# Minibinder mutants against a gliding motility regulatory protein

The target is the gliding motility regulatory protein from Burkholderiales; the chain used may be only one domain of it.

Target sequence: MTNSSDVLTTQQAARILGLSTTSVQKMVISGELEAWVTPGGHRRIFRSAIDKLVQSRGTAAPSESGARPMRVLLAEDDPVQVAYFQALLARGGHEVALTVAGDASQALIQLERQRPDLVVTDLMMTPFDGYHLINAMAQEQAYQSIEVIVLTALTRKEVDEDGRLPNWVTLYQKPLQAERLLGYLDALATRLNRNGQFIHAPAQPKRGPAA

Starting minibinder: DEDERFDFQDKDFEPAFKKLMEEVRERLGDDFDFDFEKDEEKLWELFKRLPKEFSGFTFEELVEIVIFALIYIKARRNGGEFRFRIRARRRRRQ

Co-folded model of the target and the binder:
Amino acid sequence: MTNSSDVLTTQQAARILGLSTTSVQKMVISGELEAWVTPGGHRRIFRSAIDKLVQSRGTAAPSESGARPMRVLLAEDDPVQVAYFQALLARGGHEVALTVAGDASQALIQLERQRPDLVVTDLMMTPFDGYHLINAMAQEQAYQSIEVIVLTALTRKEVDEDGRLPNWVTLYQKPLQAERLLGYLDALATRLNRNGQFIHAPAQPKRGPAA
Amino acid sequence: DEDERFDFQDKDFEPAFKKLMEEVRERLGDDFDFDFEKDEEKLWELFKRLPKEFSGFTFEELVEIVIFALIYIKARRNGGEFRFRIRARRRRRQ
């Protein structure tokens, strides 16, 4: 028997893959995802199978109902901020395929590869800041339907006085509040569905406000 | 009524952070190839700069956040693409 770091439970695998436990179980049954069964009858999924699947698919697992996850690209170089953003998304009702880029150059590569619905970027990144990313997006017609949230420590007044932020991006001040992000995602999902994108419905659309 | 709220600027937070890292180390196990001495210091410095973001999380949520941060740090060292699928939380009780 391998140690716990070499294998995952169905729930752990589902979390990593962004799928339901039912979907992971179907993949195990079909042989798409290599697994074994413990003497107690629980399935354990090889980490190598998870890594291979993530590499081969890139962004998202197959759609089970013709709907797809919302695609989000986060441009953030601080690991704690990345983990915080993931925790906020996990509290929400939307299924999200999240790609993380640590600088503007990687974000541009992932922008083309992933074709996200939403880019969330910090303005203060090194070596290239979020303005570089936003400007590149504005210059390419293929990216003009992609929505942008900017996260900043500056107030809206300070950013407006700087004058470099275009009026088509949404500006949120750090720390990012769950209610603001999740409300934005609700509206985006509705807009995408109206445009024929078939985004998964939120699991809990009527949750009360977060504390 | 004992809310687990963490204020990283509080002088009393350091013992809580060490307890947090002990739990993280236990869950990741010895086979997770990570330099806890070096990376724990890095996480501590990062958490000190971001106290507002974590004031509303429970201990369990903070453990999960730290684990994801460590996984992300390891993935960045390998230079690979870093992608996650984040599943919506569902309430299956009633």

Every structure and every verdict on binding below was computed by structure prediction; nothing was measured.

## 1. A69N/R76H/F82Y

Made in the starting design, the first parent, the A69N/R76H/F82Y mutant was predicted to have an affinity far below the parent's, so the parent stayed. In the parent, the binder's Ala69 (helix 3) packed on the target's Pro79, Arg76 (helix 3) hydrogen-bonded through its side chain to the backbone of Asp77, and Phe82 (strand 1) paired backbone to backbone with Val100. The model could not settle on a pose for the mutant, so there were no new contacts to compare. Polar Asn69 beside Pro79 may have been one problem, but the three mutations were not separated.

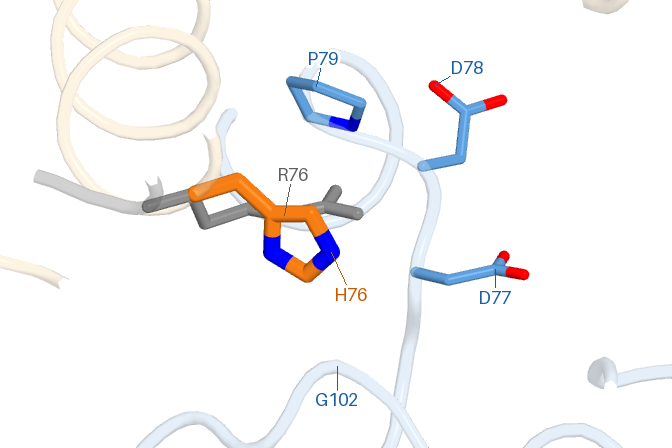
Close-up of R76H, laid onto the parent's pose, near target Asp77, Asp78 and Pro79; old side chain gray, new one orange, target residues blue. The close-ups each come from a single predicted structure, whose polar contacts are dashed; the discussion ignores those that don't recur across predictions.

## 2. E53Y/R85I/A88P

Modelled in complex with the target, the E53Y/R85I/A88P mutant was seemingly the stronger binder, and it became the new parent. Glu53 (helix 2) had packed on the target's Tyr84 and Pro175; Tyr53 kept both and added Gln81. In strand 1, Arg85 gave up a salt bridge with Glu95 and packing on Pro69, while Ile85 packed on Glu32, Glu95 and Ala97. In the loop after it, Pro88 kept Ala88's contacts with Gly93 and His94 and added Glu95. The pose shifted too, with new backbone hydrogen bonds from Gly56 to Arg91 and between Arg89 and Ala90. An aromatic ring probably suits Tyr84 and Pro175 better than a charged Glu, though the gain belongs to the trio.

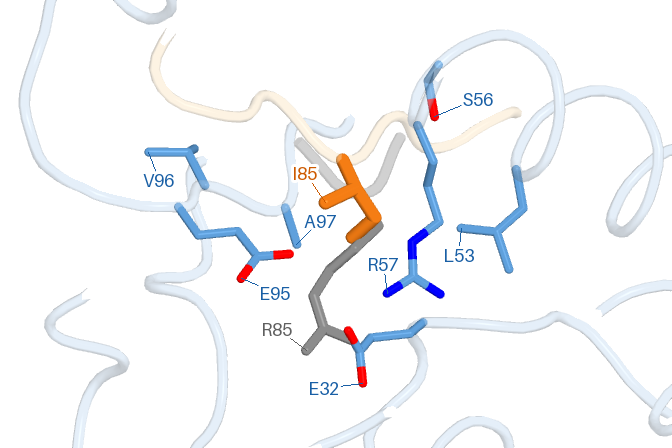
Close-up of R85I, with target Glu32, Glu95 and Ala97 among the residues drawn.

## 3. L50M/F84I/I86V

Predicted binding strength for the L50M/F84I/I86V mutant was higher than for the parent, and the mutant was carried forward. Met50 (helix 2) packed on the target's Val80, as Leu50 had, and also on Gln81. In strand 1, Ile84 kept Phe84's backbone pairing with Leu98, and Val86 kept all of Ile86's contacts: packing on Gln86, Leu89, Ala90 and Leu98, and backbone pairing with Val96. Ile85 lost its contact with Glu32. All three positions stayed hydrophobic, but such small changes in contact hardly explain the gain.

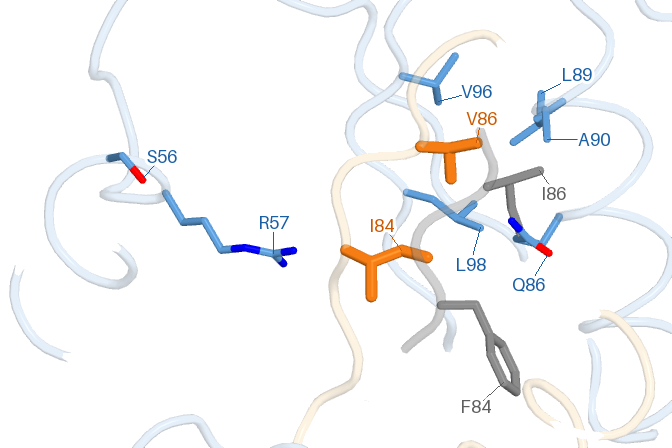
Close-up of I86V and F84I, with target Leu89, Ala90, Val96 and Leu98 among the residues drawn.

## 4. E60D/E64N/F82P

Predicted engagement of the target by the E60D/E64N/F82P mutant waned severely, and the parent was kept. Positions 60 and 64, both in helix 3, had no steady target contact before or after. Phe82 had paired with the target's Val100 through the backbone and packed on it; Pro82 only grazed Leu98 and Val100. Nearby, Val86 lost its packing on Leu98, and Arg89 its backbone bond with Ala90. Proline has no backbone N–H, which probably makes it a poor fit in a paired strand.

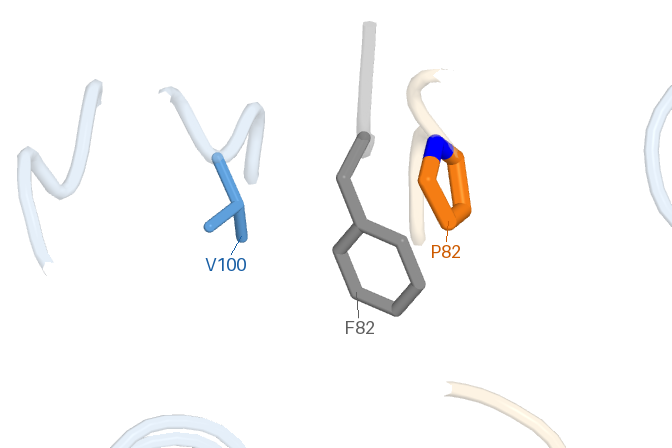
Close-up of F82P beside target Val100.

## 5. E64F/F82L/P88S

Relative to the parent, E64F/F82L/P88S was predicted to disfavor complex formation with the target, and it was dropped. Phe64 found no steady contact, just like Glu64. Leu82 kept both the backbone pairing with Val100 and the packing on it. Pro88 had packed on the target's Gly93 and His94; Ser88 hydrogen-bonded through its side chain to the backbone of Gly92 but packed only on Gly93. Arg89 lost its backbone bond and its packing at Ala90. The smaller, polar Ser may have held this loop less well, but the contacts do not settle the matter.

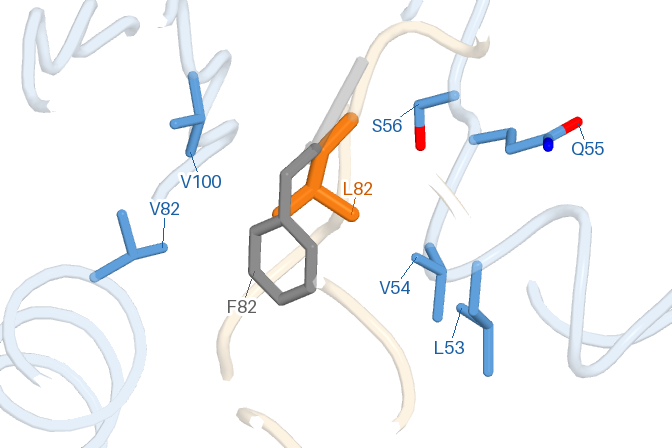
Close-up of F82L, with target Val82 and Val100 among the residues drawn.

## 6. F47W/M50V/R76N

The predicted affinity of the F47W/M50V/R76N mutant sank below the parent's, and the parent remained. All three positions lost their target contacts: Phe47 (helix 2) had packed on Val80, Met50 on Val80 and Gln81, and Arg76 had hydrogen-bonded through its side chain to the backbone of Asp77 while packing on it. Asn76 is shorter than Arg and uncharged, so it was probably a poor substitute beside Asp77. How the loss divides among the three is unknown.

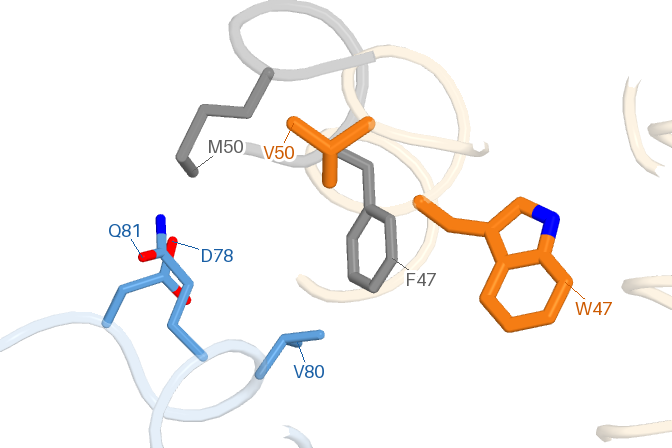
Close-up of M50V and F47W near target Asp78, Val80 and Gln81.

## 7. L28H/Y53V/Y72H

Modelled in complex with the target, the L28H/Y53V/Y72H mutant was seemingly a much weaker binder, and it was not kept. Position 28 (helix 1) had no steady contact with either residue. Val53 held on to the target's Tyr84 and Pro175 but lost Gln81. Tyr72 (helix 3) had packed on Pro79, Val82 and Val100; His72 lost Val100 and gained a hydrogen bond to Gln86. Phe68 also lost Val82, and Phe82 its packing on Val100. Val and His are both smaller than Tyr, and probably covered less of this largely hydrophobic surface.

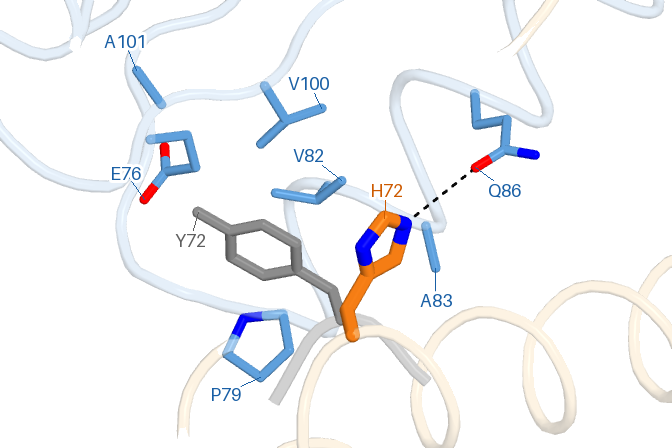
Close-up of Y72H, with target Pro79, Val82, Gln86 and Val100 among the residues drawn.

## 8. I65V/A69L/G80E

Predicted binding strength for the I65V/A69L/G80E mutant was higher than for the parent, which it replaced. In helix 3, Ile65 had packed on the target's Ala83 and Ala87, whereas Val65 touched them only lightly. Ala69 had brushed Pro79 and Ala83; Leu69 packed firmly on both. Glu80, in the loop where Gly80 had touched nothing, lightly met Thr22. As the pose shifted, Arg49 and Tyr53 packed on Val80, Phe54 moved from Val80 to Ala83, and Met50 let go of Val80 and Gln81. The larger hydrophobic side chain at 69 may have helped, but no mutant tested it alone.

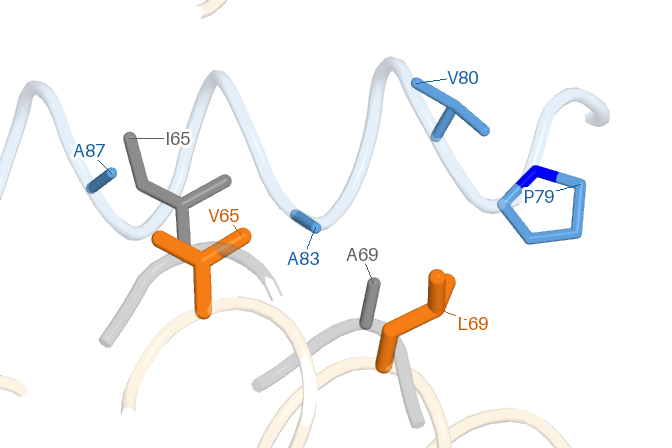
Close-up of A69L and I65V near target Pro79, Val80, Ala83 and Ala87.

## 9. G29L/R49N/F82I

Predicted engagement of the target by the G29L/R49N/F82I mutant waned, and the parent stayed. Position 29, in a loop, had no steady contact before or after. Arg49 (helix 2) had formed a salt bridge with the target's Asp78 and packed on Val80; Asn49 did neither. Ile82 kept the backbone pairing with Val100 and the packing on it. Around Val80, Met50 and Phe54 gained contact while Tyr53 lost it. Losing the positive charge opposite Asp78 is a likely contributor.

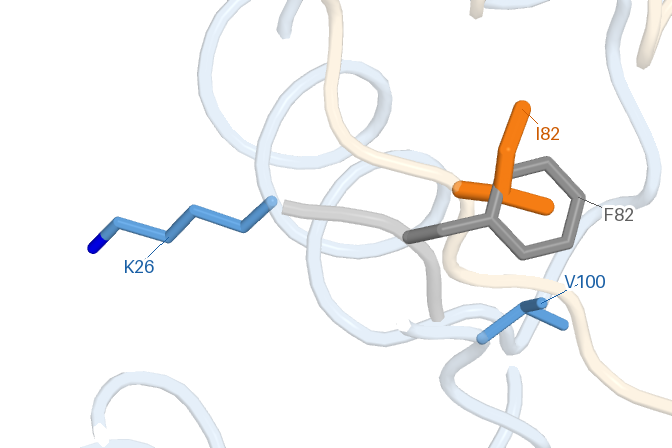
Close-up of F82I near target Lys26 and Val100.

## 10. L46I/F82Y/R83E

Relative to the parent, L46I/F82Y/R83E was predicted to disfavor complex formation with the target, and it was set aside. Ile46 (helix 2) still packed on Val80. Tyr82 lost the backbone pairing with Val100 and merely skimmed Leu98. Arg83 had packed on Thr99 and Gln114 and hydrogen-bonded to Gln114; Glu83 instead formed a salt bridge with the target's Arg71 and packed on Ala97. Ile84 lost its packing on Leu98. The new charge pair apparently did not make up for the disturbed strand.

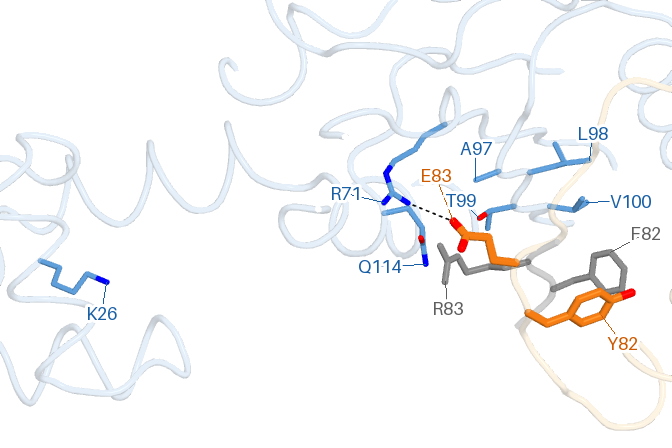
Close-up of R83E and F82Y, with target Arg71, Leu98, Val100 and Gln114 among the residues drawn.

## 11. D31Y/E81N/F82Q

The predicted affinity of the D31Y/E81N/F82Q mutant fell below the parent's, and the parent was retained. Asp31, in a loop, had lightly touched the target's Thr9 and Thr10. Tyr31 packed on Leu8, Ile16, Arg47 and Ile50, with hydrogen bonds to Arg47 and Asp51. Glu81 had hydrogen-bonded to Gln110 and formed a salt bridge with Arg113; Asn81 only grazed Gln106. Gln82 kept the backbone pairing with Val100 but not the packing, and polar Gln is probably a poor match for Val. The many new contacts at 31 did not rescue the trio.

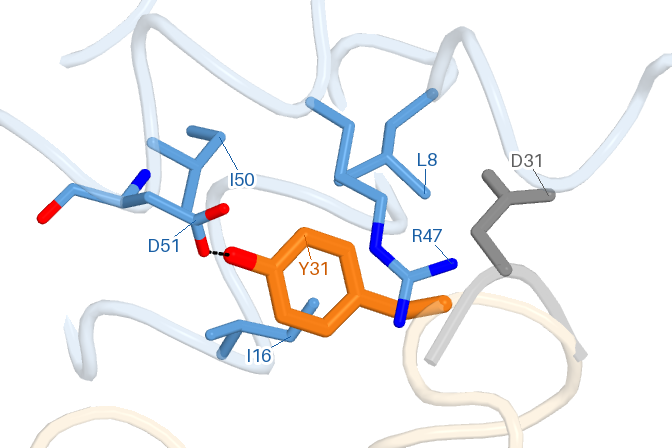
Close-up of D31Y, the old binder laid onto the new pose, near target Leu8, Ile16, Arg47, Ile50 and Asp51.

## 12. R49K/A75S/E81G

Modelled in complex with the target, the R49K/A75S/E81G mutant was seemingly no different as a binder, so the parent stayed. Lys49 kept the salt bridge with Asp78 and the packing on Val80, presumably because it carries the same positive charge as Arg. Ser75 (helix 3) lightly touched the target's Thr22 and Lys26, where Ala75 had met nothing. Gly81 lost the hydrogen bond to Gln110 and the salt bridge with Arg113, leaving only faint touches. In this combination, that loss showed no net cost.

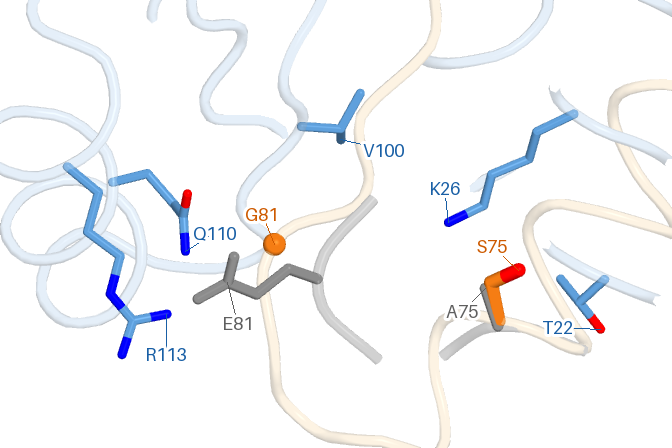
Close-up of E81G and A75S, with target Thr22, Lys26, Gln110 and Arg113 among the residues drawn.

## 13. F32T/F57V/F68Y

Predicted binding strength for the F32T/F57V/F68Y mutant was far lower than for the parent, which was kept. Phe32 had packed on the target's Gln25 and Phe57 on Ala87 and Arg91, both from loops; Thr32 and Val57 held no steady contact. In helix 3, Phe68 had packed on Val82, Ala83 and Gln86, but Tyr68 kept only Gln86. Tyr53 also lost Pro175. Thr and Val are much smaller than Phe, and probably too small to fill those places.

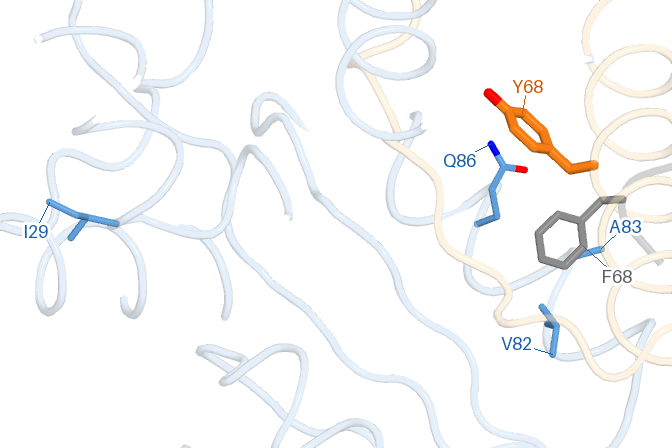
Close-up of F68Y near target Ile29, Val82, Ala83 and Gln86.

## 14. F68M/I71T/K74T

Predicted engagement of the target by the F68M/I71T/K74T mutant waned, and the parent remained. All three positions lie in helix 3. Met68, like Tyr68 before it, lost Val82 and Ala83 and kept Gln86. Thr71 still packed on Ile29, as Ile71 had, and added Lys26. Position 74 grazed Thr22 with either residue. Elsewhere, the backbone of Glu81 gained a hydrogen bond to Lys26, and Pro88 lost Gly92. The loosened contact at 68 is the clearest clue, perhaps because Met lacks an aromatic ring.

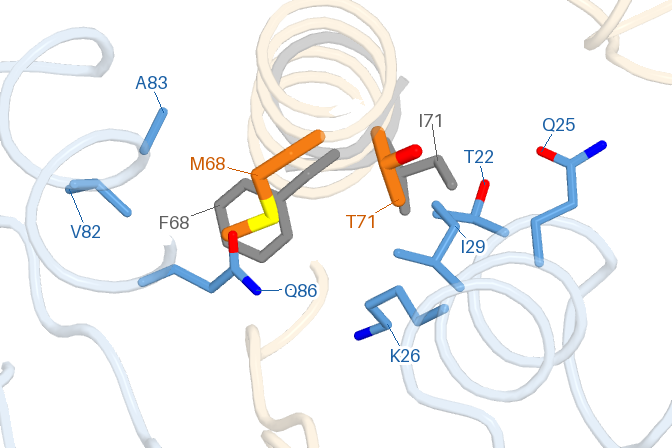
Close-up of F68M and I71T, with target Lys26, Ile29, Val82, Ala83 and Gln86 among the residues drawn.

## 15. Y53N/E61L/K74R

Relative to the parent, Y53N/E61L/K74R was predicted to strongly disfavor complex formation with the target, and it was discarded. Tyr53 had packed on Val80, Gln81, Tyr84 and Pro175 and hydrogen-bonded to Gln81; Asn53 kept only Tyr84 and Pro175. Glu61 (helix 3) had formed a salt bridge with the target's Arg91, which Leu61 replaced with packing on Ala87 and Arg91. Arg74 lost the faint touch on Thr22. Phe54, Phe57 and Pro88 each lost a contact as well. Asn is smaller than Tyr and not aromatic, which probably left the surface around 53 poorly covered.

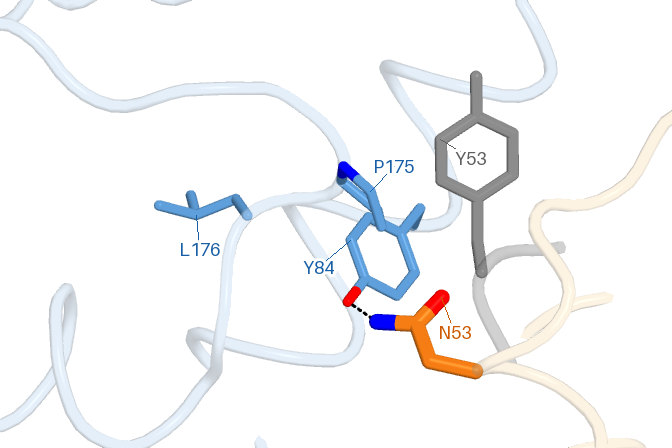
Close-up of Y53N, the old binder laid onto the new pose, near target Tyr84, Pro175 and Leu176.

## 16. E26F/L69S/I71Q

The predicted affinity of the E26F/L69S/I71Q mutant dropped far below the parent's, and the parent stood. Glu26 (helix 1) had lightly touched Gly41; Phe26 met nothing steadily. Ser69 only brushed the target's Pro79 and Ala83, where Leu69 had packed, and Gln71 lost Ile29 altogether. Arg83 also lost its hydrogen bond to Gln114. Two hydrophobic side chains had become polar against a hydrophobic patch, a likely source of trouble.

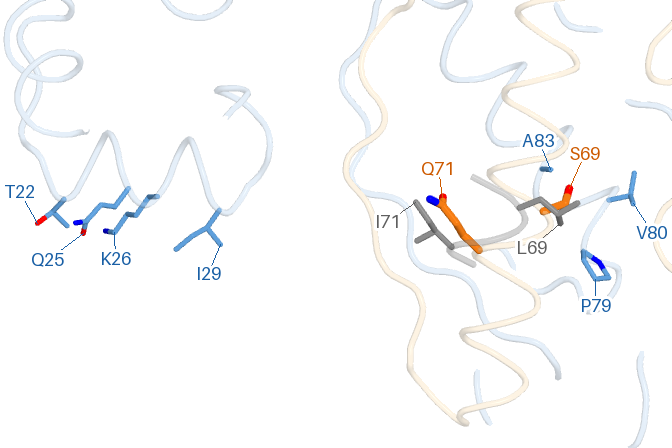
Close-up of L69S and I71Q, with target Ile29, Pro79, Val80 and Ala83 among the residues drawn.

## The overall best

The best design was the I65V/A69L/G80E mutant from trial 8, which carries nine mutations in all. It was predicted to bind far more strongly than the starting design.

Final design: DEDERFDFQDKDFEPAFKKLMEEVRERLGDDFDFDFEKDEEKLWELFKRMPKYFSGFTFEELVEVVIFLLIYIKARRNGEEFRIIVRPRRRRRQ

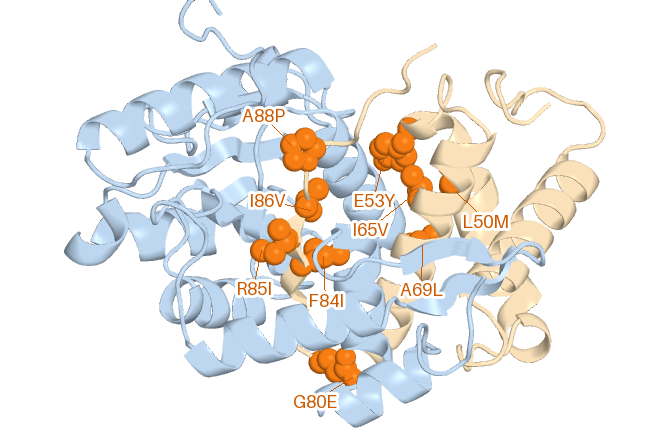
The whole final complex, target pale blue and binder pale orange, with the side chains that differ from the start shown as orange spheres.

## What this target wants from a binder

The predictions favor a hydrophobic helical face against the target's Pro79–Ala87 stretch. Tyr53 and Phe68 were the best residues tried at their positions, and smaller or more polar replacements came with losses. Position 69 seems to want a hydrophobic residue, with Leu in the best design and Asn and Ser both in much weaker mutants. Tyr72 and Phe57 also look worth keeping, on the evidence of one combined trial each.

The second element is a strand paired with the target's Val96–Val100. Ile84, Ile85 and Val86 served well there. Phe82 is the safest choice at its position: Tyr, Pro, Leu, Ile and Gln all appeared in weaker mutants, although Leu and Ile kept its contacts, so their partners may be to blame.

Charge matters at the edges. A positive residue at 49, Arg or Lys, suits Asp78; Arg76 suits Asp77; and Glu61 suits Arg91. Glu81 pairs with Arg113 but may be dispensable, since Gly81 appeared in a mutant predicted to bind equally well.

What to avoid, then, is proline within the paired strand, polar residues facing the hydrophobic patch, and small replacements for the large aromatics. Because every trial combined three mutations, these remain leanings rather than proven single effects.